Engineer: The target is the cell filamentation protein Fic from Bacteria, and the binder is a nanobody. Residues are numbered sequentially along each chain.

Target sequence: MNNSEILIYLAADGKIKIDVRLEDETVWLTQDHMAGLFGKSKKTISEHIRNIFSEREQDEQVVVRNFRTTTRHGAMPDKTQSREVQFYNLDMIISVGYRVKSHQGTQFRIWATQRLKEYIALTRTK

Starting nanobody sequence: QVQLVESGGGSAQPGGSLRLSCAVSGSNFDVHSMGWFRQAPGKQRELVARIYRSSSTPNYADSVKGRFTISRDNGWNTVYLQSNSLKPEDSAVYYCNVKVYDKETYERYPYWGQGTQVTVSS

Structure prediction before any mutation:
Amino acid sequence: MNNSEILIYLAADGKIKIDVRLEDETVWLTQDHMAGLFGKSKKTISEHIRNIFSEREQDEQVVVRNFRTTTRHGAMPDKTQSREVQFYNLDMIISVGYRVKSHQGTQFRIWATQRLKEYIALTRTK
Amino acid sequence: QVQLVESGGGSAQPGGSLRLSCAVSGSNFDVHSMGWFRQAPGKQRELVARIYRSSSTPNYADSVKGRFTISRDNGWNTVYLQSNSLKPEDSAVYYCNVKVYDKETYERYPYWGQGTQVTVSS
Repeated sequence: MNNSEILIYLAADGKIKIDVRLEDETVWLTQDHMAGLFGKSKKTISEHIRNIFSEREQDEQVVVRNFRTTTRHGAMPDKTQSREVQFYNLDMIISVGYRVKSHQGTQFRIWATQRLKEYIALTRTK
Repeated sequence: QVQLVESGGGSAQPGGSLRLSCAVSGSNFDVHSMGWFRQAPGKQRELVARIYRSSSTPNYADSVKGRFTISRDNGWNTVYLQSNSLKPEDSAVYYCNVKVYDKETYERYPYWGQGTQVTVSS
């Protein structure tokens, strides 16, 4: 397990920074991370994710992983169950990003396009 | 807050049948999927069968296709596993697994039953 931290600094105003998990050569974000990234409520992000699966845009077995988070939340300190939290890979993050209607969603799409262009350029100059 | 009660395990002869049941109770959630996993001694827990609320086609492990049938009631309160043509290799602890959408947190959470033993004599 790699607990690498990458701050994603989106776009022109530079206002969004999130910690990401890098594993299996992709990024993994929670719903809370995507809510911050896209400037939407967690409820809205959750609804997009449910619709993405209902419309079969993404394969849940591919784009979702569970990682255990050890939060020492004081509500139940004698319970040993750490909560498994679902993380979504880059493919799902992009799918959500193309559904959100926000400035942050637009900046994410511009950023993602630029990263793909850089990869194509790097591959061709090899 | 979500509670699972498994039943239907026990012993069978090769070629026999068992029907496993898992009842889901609690409040403030929507069922996303229900399924069965199993774990034999010294092995990792493996998927046996799963049904998703959003899909019409259940998923089965290759080792049980054609022999096991997963089903559920109309209310998504109980999932069943009809286990036919049992083999000694099917001996394991069977765990009910239910994933829910929590209406307060908007997260999906897996819940596991305590497990029920299935033993197929050789």

Analyst: Structures and outcomes alike are computed: a model scores predicted interfaces, and nothing here is measured.

Engineer: Describe the change in predicted affinity from the first design: His32Leu in CDR1, with Glu107Asp and Tyr109His in CDR3.

Analyst: In the starting binder, His32 hydrogen-bonds to and packs against target Glu60. Glu107 forms a salt bridge with target Lys42 and a hydrogen bond to target Gln31, though it also sits near the like-charged Asp32. Tyr109 makes only slight contact with target Arg83 and Glu84. Predicted affinity falls, so the start remains the incumbent. The model gives no reliable placement for the new side chains. One likely factor is that leucine cannot replace histidine's hydrogen bond.

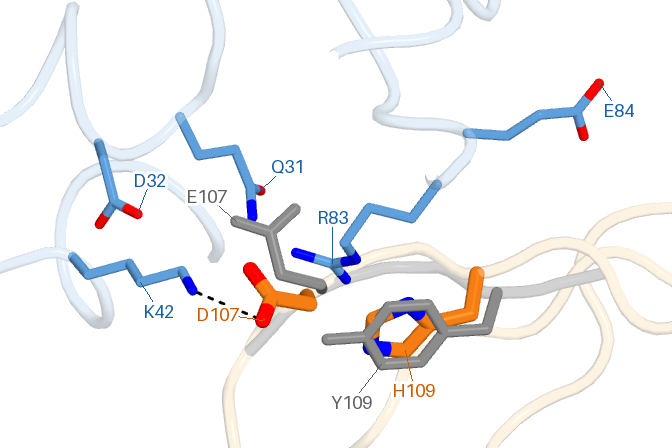
Close-up of Glu107Asp and Tyr109His, old side chains gray and new ones orange, with target Gln31, Asp32, Lys42, Arg83 and Glu84 in blue. The close-ups each come from a single predicted structure, whose polar contacts are dashed; the discussion ignores those that don't recur across predictions.

Engineer: Is the variant with Tyr52Phe in CDR2 and Tyr106Lys in CDR3 predicted to bind more strongly?

Analyst: Tyr52 only grazes target Glu60 and Gln61. Tyr106 packs against target Lys43, while its backbone hydrogen-bonds to target Gln31 and Ser46. No, it appears to bind more weakly, and the incumbent stays. The new contacts can't be read with confidence, but Lys106 would probably bring positive charge towards a lysine.

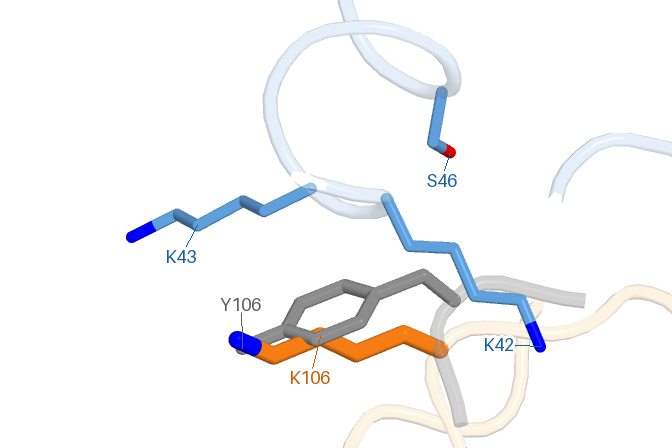
Tyr106Lys laid onto the earlier design's pose, with target Lys42, Lys43 and Ser46.

Engineer: Weaker or stronger: the binder with Asp30Glu in CDR1 and Arg108Phe in CDR3?

Analyst: Asp30 forms a salt bridge with target Arg50. Arg108 pairs with target Glu60 and both hydrogen-bonds to and packs on target Gln86. Stronger, by a large predicted margin, so both edits are carried forward in a new incumbent. Glu30 keeps the salt bridge. As the pose shifts, Phe108 packs on target Ser46, Ile49 and Arg50, and His32 moves from Glu60 to Arg50. The aromatic ring probably suits Ile49 better than a charged arginine would, though the two edits aren't separated.

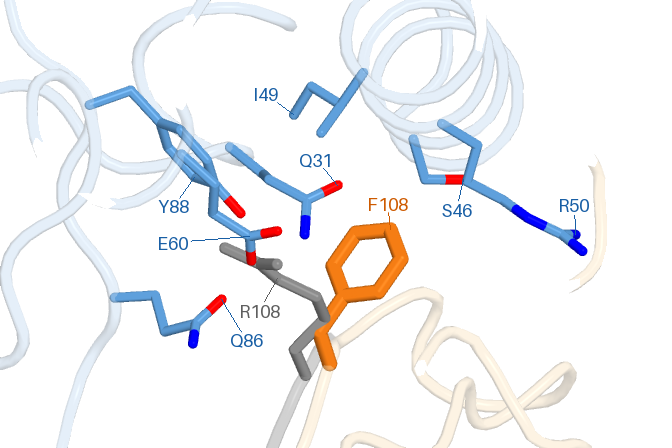
Close-up of Arg108Phe, with target Gln31, Ser46, Ile49, Arg50, Glu60, Gln86 and Tyr88.

Engineer: Evaluate Ser55Met in CDR2 with Tyr101Trp in CDR3: better binder, worse binder, or equivalent?

Analyst: In the incumbent, Ser55 packs on the target's Ser54. Tyr101 hydrogen-bonds to target Ser46 and packs on Ser46 and Arg50. Worse binder, by prediction; neither edit is kept. Met55 makes only slight contact with target Arg56. Trp101 keeps its hydrogen bond and its packing on Arg50, but not its packing on Ser46. Binder Phe37 also leaves target Gln61. Tryptophan's extra bulk may fit poorly here.

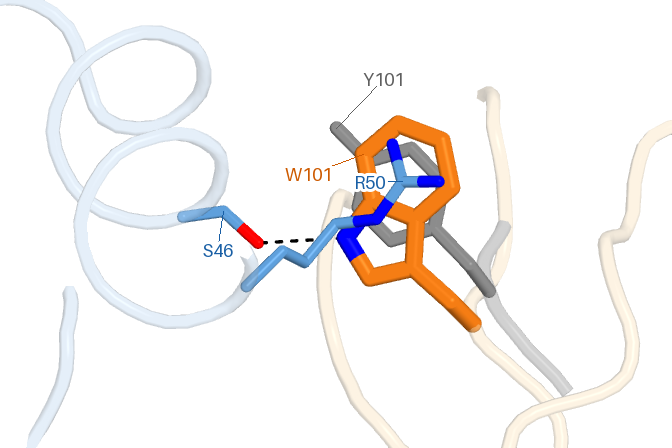
Close-up of Tyr101Trp, with target Ser46 and Arg50.

Engineer: Suppose His32Phe in CDR1, and Tyr101Asp and Thr105Tyr in CDR3, were introduced into the incumbent. What would happen to its binding?

Analyst: His32 packs on target Arg50, Tyr101 holds Ser46 and Arg50 as before, and Thr105 uses its backbone to hydrogen-bond target Lys42. Binding would probably weaken greatly, so the incumbent stands. Phe32 packs on target Arg50 and Phe53, and Tyr105 keeps the backbone bond. Asp101 gains a salt bridge with Arg50 but loses Ser46, while Glu30 loses its own salt bridge with Arg50. The two acids may be competing for one arginine.

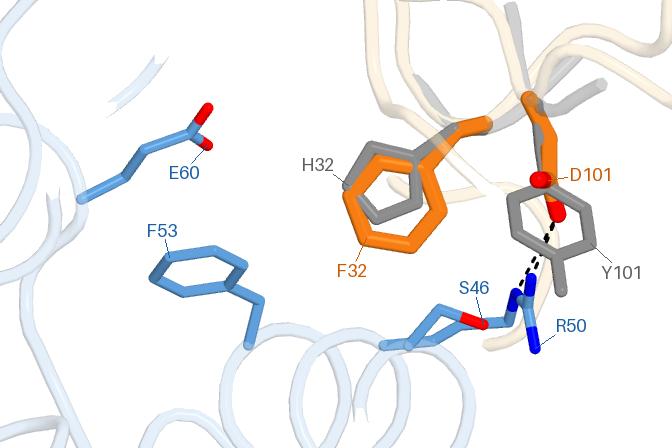
Close-up of His32Phe and Tyr101Asp, with target Ser46, Arg50, Phe53 and Glu60.

Engineer: Does the trio Ser54Ala in CDR2, Glu107Asp and Phe108Asn in CDR3 hurt the binder's binding?

Analyst: Binder Ser54 lightly touches target Arg50 and Ser54. Glu107 engages target Gln31 and Lys42, and Phe108 packs on Ser46, Ile49 and Arg50. Yes, it is predicted to hurt binding, and the incumbent is unchanged. Ala54 packs on target Phe53 and makes a backbone-to-backbone hydrogen bond with Glu60. Asp107 keeps its polar links but not its packing on Lys42. The pose shifts, and Asn108 packs on Gln86 instead. Asparagine is probably too polar to replace phenylalanine beside Ile49.

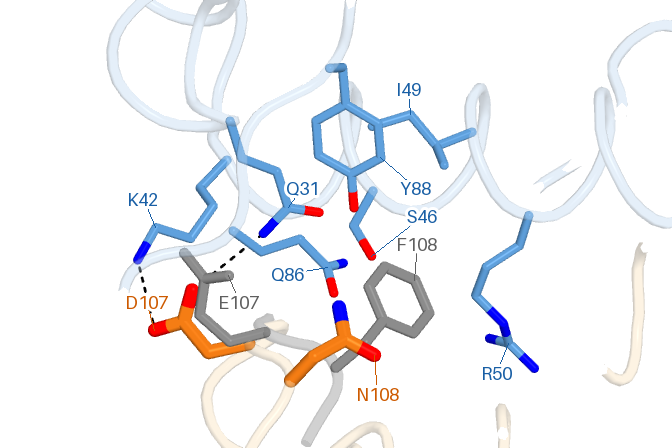
Close-up of Phe108Asn and Glu107Asp, with target Gln31, Lys42, Ser46, Ile49, Arg50, Gln86 and Tyr88.

Engineer: Describe the change in predicted affinity from Ser54Gln and Asn59Gly in CDR2 with Lys99Pro in CDR3.

Analyst: Ser54 has the same light contacts, Asn59 brushes target Arg56, and Lys99 packs on and forms a salt bridge with target Glu60. Predicted affinity falls sharply, and none of the three is adopted. The model offers no dependable new contacts. Proline is small and rigid, so it probably leaves Glu60 poorly covered.

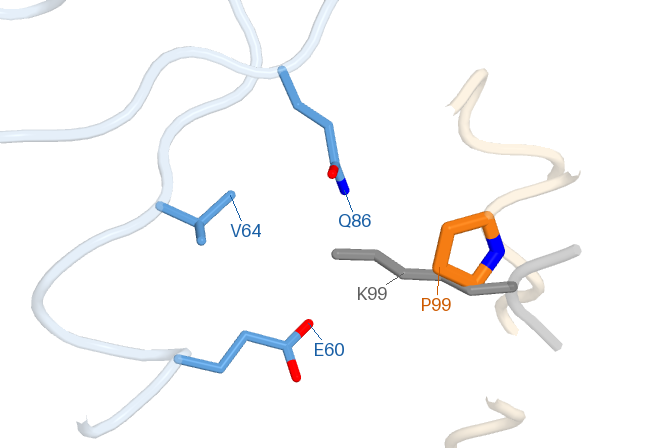
Close-up of Lys99Pro, with target Glu60, Val64 and Gln86.

Engineer: Is the variant with Lys99Phe, Glu104Thr and Thr105Val, all in CDR3, predicted to bind more strongly?

Analyst: Lys99 has its salt bridge and packing at target Glu60, Glu104 has no steady target contact, and Thr105 makes its backbone bond to Lys42. Yes, it appears to bind more strongly, a plain gain. All three edits join Glu30 and Phe108 in the new incumbent. Phe99 packs on target Glu60 and Gln86, Thr104 still has no steady contact, and Val105 barely reaches Lys42. The pose shifts: Ser33 hydrogen-bonds to Glu60, and Tyr52 packs on Glu60 and Gln61. Broad aromatic packing may outweigh the lost salt bridge, but no single edit can be credited.

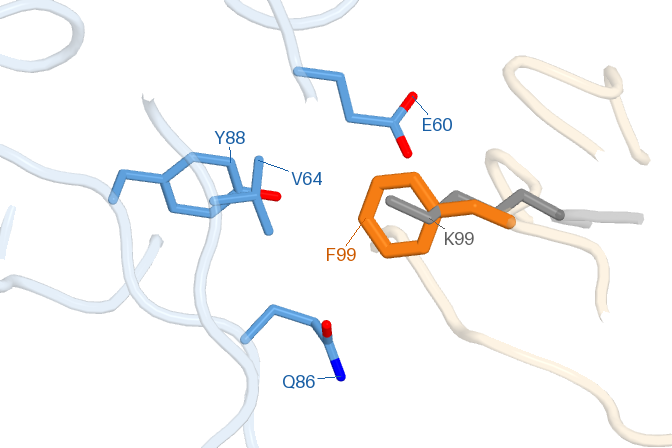
Close-up of Lys99Phe, with target Glu60, Val64, Gln86 and Tyr88.

Engineer: Weaker or stronger: the binder with Ser56Pro in CDR2, and Phe99Leu and Glu107Arg in CDR3?

Analyst: Ser56 lightly touches target Arg56, Phe99 packs on Glu60 and Gln86, and Glu107 forms a salt bridge with Lys42. Weaker, by a large predicted margin; the incumbent remains. The new side chains have no trustworthy placement. Arg107 would probably repel Lys42, where glutamate attracts it.

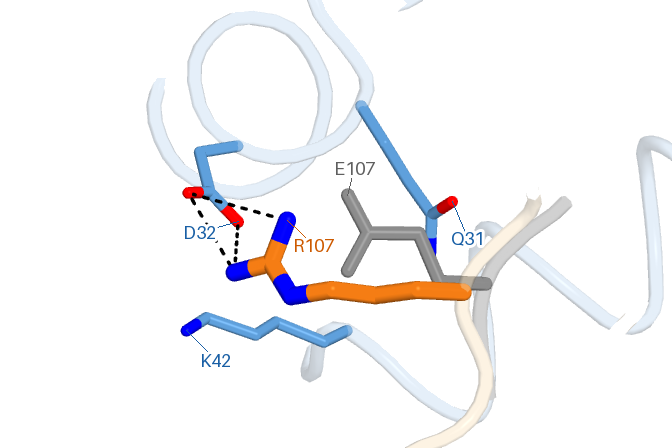
Close-up of Glu107Arg, with target Gln31, Asp32 and Lys42.

Engineer: Evaluate Tyr52Asn and Arg53Tyr in CDR2 with Tyr106His in CDR3: better binder, worse binder, or equivalent?

Analyst: Tyr52 packs on target Glu60 and Gln61. The backbone of Arg53 hydrogen-bonds to target Arg56, and that of Tyr106 to Gln31 and Ser46, with the Tyr106 ring on Lys43. Much the worse binder, by prediction, so nothing changes in the incumbent. Asn52 hydrogen-bonds to target Asp59 but packs only on Gln61. Tyr53 packs on target Ser54, and His106 keeps Lys43 and Ser46 but loses Gln31. Asparagine's smaller side chain probably covers less surface than tyrosine's.

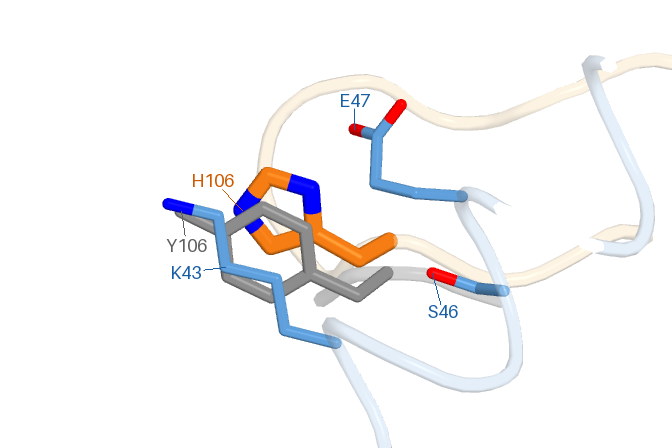
Close-up of Tyr106His, with target Lys43, Ser46 and Glu47.

Engineer: Suppose Ser55Ala in CDR2 and Tyr101Ser in CDR3 were introduced. What would happen to binding?

Analyst: Ser55 lightly touches target Arg56 and Asp59. Tyr101 now hydrogen-bonds to target Ser46 and Glu47 and packs on both, as well as on Arg50. Binding would probably weaken greatly, and the incumbent holds its place. The new contacts are unresolved, but serine has no ring to supply tyrosine's packing.

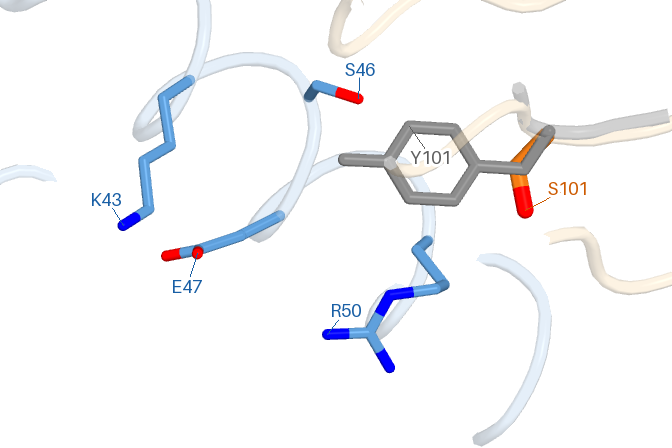
Close-up of Tyr101Ser, with target Lys43, Ser46, Glu47 and Arg50.

Engineer: Does Ser55Tyr in CDR2 with Tyr106Phe in CDR3 hurt the binder's binding?

Analyst: Ser55 has those light contacts, and Tyr106 has its packing on Lys43 and backbone bonds to Gln31 and Ser46. Yes, it is predicted to hurt binding badly; both edits are dropped. Tyr55 only grazes Asp59. Phe106 still packs on Lys43, but both backbone bonds disappear, as do binder Ser54's contacts with target Phe53 and Glu60. Those backbone losses don't follow simply from removing a hydroxyl, so the cause stays unclear.

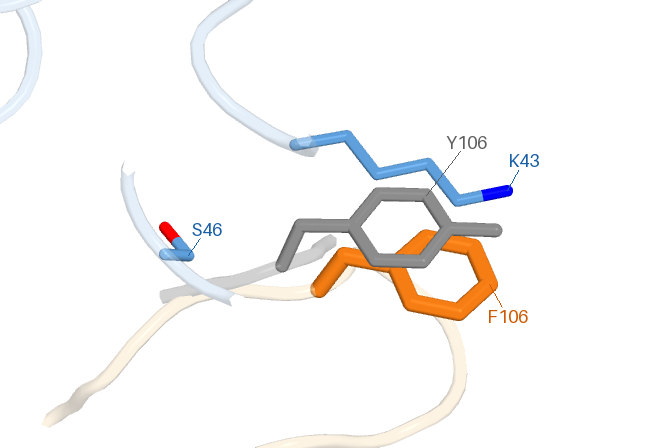
Close-up of Tyr106Phe, with target Lys43 and Ser46.

Engineer: Describe the change in predicted affinity from Tyr52Ile and Ser56Leu, both in CDR2.

Analyst: Tyr52 packs on target Glu60 and Gln61, and Ser56 brushes Arg56. Predicted affinity falls, and the incumbent stays. Neither new residue makes steady target contact. His32 swaps its packing on Arg50 for a hydrogen bond to Glu60, and Arg53 loses its backbone bond to Arg56. Isoleucine probably misses the packing that tyrosine's larger ring provides.

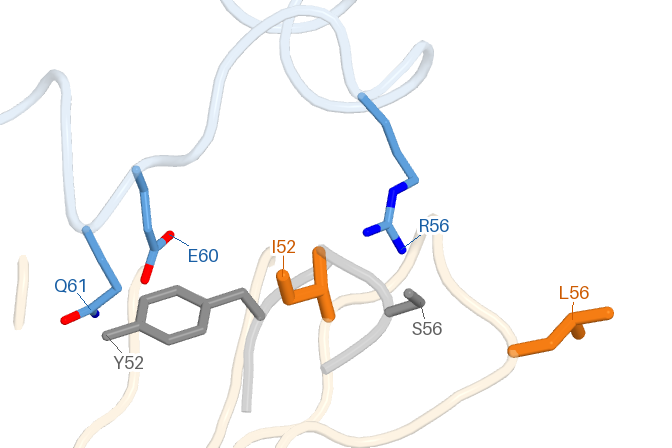
Close-up of Tyr52Ile and Ser56Leu, with target Arg56, Glu60 and Gln61.

Engineer: Is the variant with Ser54Tyr and Ser56Thr, again in CDR2, predicted to bind more strongly?

Analyst: Binder Ser54 packs on target Phe53, and its side chain hydrogen-bonds to the backbone of Glu60. Ser56 makes its slight contact with Arg56. No, it appears to bind more weakly, and neither edit is retained. Tyr54 packs on target Phe53 and Ser54 but loses the bond to Glu60, and Thr56 has no steady contact. Tyrosine's bulk may prevent the compact contact that serine makes.

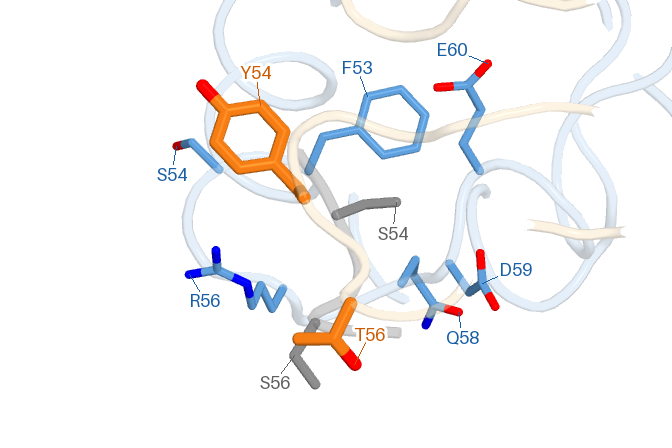
Close-up of Ser54Tyr and Ser56Thr, with target Phe53, Ser54, Arg56, Gln58, Asp59 and Glu60.

Engineer: Weaker or stronger: the binder with Ser54Ala in CDR2, and Tyr101Phe and Glu107Asp in CDR3?

Analyst: Ser54 holds Phe53 and Glu60, Tyr101 holds Ser46, Glu47 and Arg50, and Glu107 pairs with Lys42. Weaker, in the model's estimate; the incumbent survives. Ala54 packs only on target Ser54, and Phe101 only on Arg50. Asp107 trades its salt bridge for hydrogen bonds to Gln31 and Tyr88 and packing on Gln31 and Gln86. Alanine and phenylalanine both lack the hydroxyls of the residues they replace, which probably explains some of the lost polar contact.

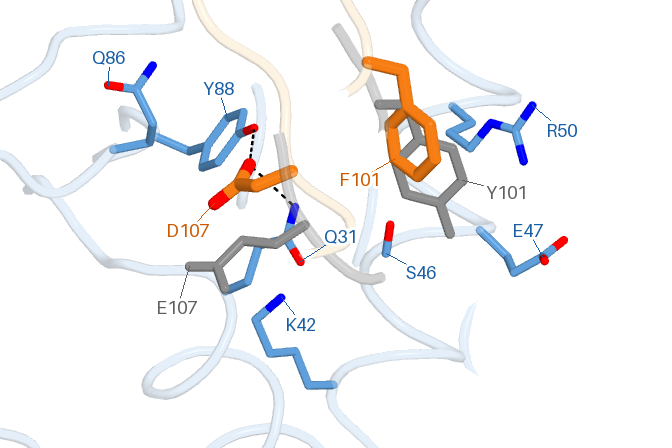
Close-up of Glu107Asp and Tyr101Phe, with target Gln31, Lys42, Ser46, Glu47, Arg50, Gln86 and Tyr88.

Engineer: Evaluate Ser54Leu in CDR2 with Tyr101Arg in CDR3: better binder, worse binder, or equivalent?

Analyst: The incumbent's Ser54 and Tyr101 make the same contacts as before. A far worse binder, by prediction, so both residues stay as they were. No new contacts can be assigned reliably. Leucine cannot hydrogen-bond to Glu60 through its side chain, and Arg101 would probably meet like charge at Arg50.

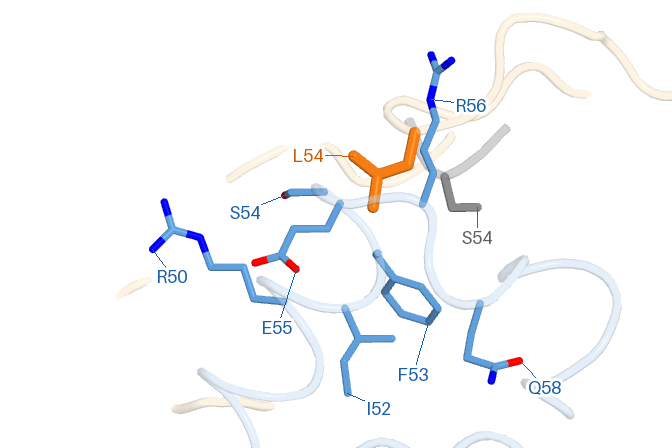
Ser54Leu laid onto the earlier design's pose, with target Arg50, Ile52, Phe53, Ser54, Glu55, Arg56 and Gln58.

Engineer: Suppose Ser33Gly in CDR1, Ser56Gly in CDR2 and Tyr101Arg in CDR3 were introduced. What would happen to binding?

Analyst: Ser33 hydrogen-bonds to target Glu60, Ser56 touches Arg56 lightly, and Tyr101 holds Ser46, Glu47 and Arg50. Binding would probably weaken greatly, and the incumbent is kept. Gly33 loses steady contact, Gly56 still brushes Arg56, and the pose shifts. Arg101 hydrogen-bonds to Ser46 and packs on Arg50, but with two positive charges close together, a likely penalty.

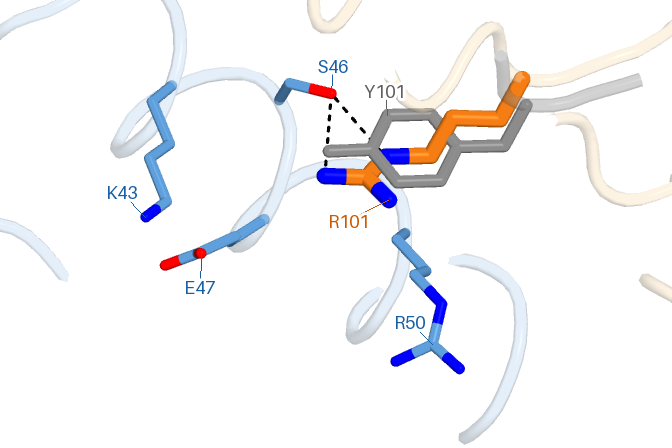
Close-up of Tyr101Arg, with target Lys43, Ser46, Glu47 and Arg50.

Engineer: Which design is the overall best, then?

Analyst: The one carrying Asp30Glu, Lys99Phe, Glu104Thr, Thr105Val and Arg108Phe. It is predicted to bind far more strongly than the start, though confidence in its modelled interface is only moderate.

Final nanobody sequence: QVQLVESGGGSAQPGGSLRLSCAVSGSNFEVHSMGWFRQAPGKQRELVARIYRSSSTPNYADSVKGRFTISRDNGWNTVYLQSNSLKPEDSAVYYCNVFVYDKTVYEFYPYWGQGTQVTVSS

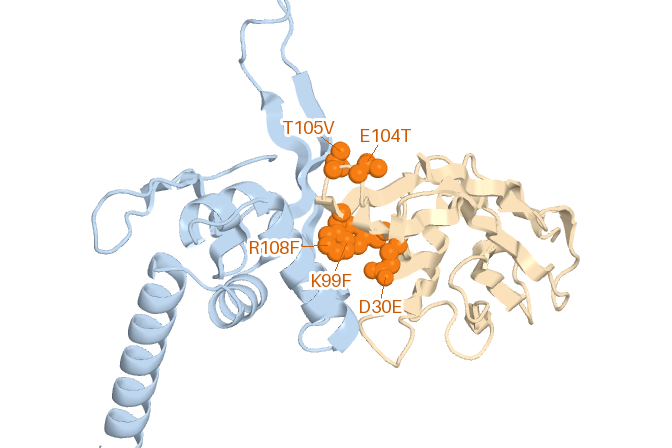
The whole final complex, target pale blue and binder pale orange, with the side chains that differ from the start shown as orange spheres.

Engineer: What does this target want from a binder?

Analyst: The predictions favor aromatic residues across much of CDR3. Phe108 covers target Ile49, Arg50 and Phe53; Phe99 covers Glu60 and Gln86. Tyr101 combines a ring with hydrogen bonding at Ser46 and Glu47, and every replacement tried there loses: tryptophan, aspartate, serine, phenylalanine and arginine. Tyr106 belongs on Lys43, with its backbone reaching Gln31 and Ser46.

Charge should be matched. An acid at 30 suits Arg50, and Glu107 suits Lys42. Aspartate at 107 can keep that salt bridge, yet every design containing it loses. Avoid adding positive charge at 101, 106 or 107.

In CDR2, keep Tyr52 for packing on Glu60 and Gln61, and a small, polar Ser54 for Phe53 and Glu60. In CDR1, Ser33 also serves Glu60.

These edits were tested in groups, so the advice describes patterns, not the proven effect of any one residue.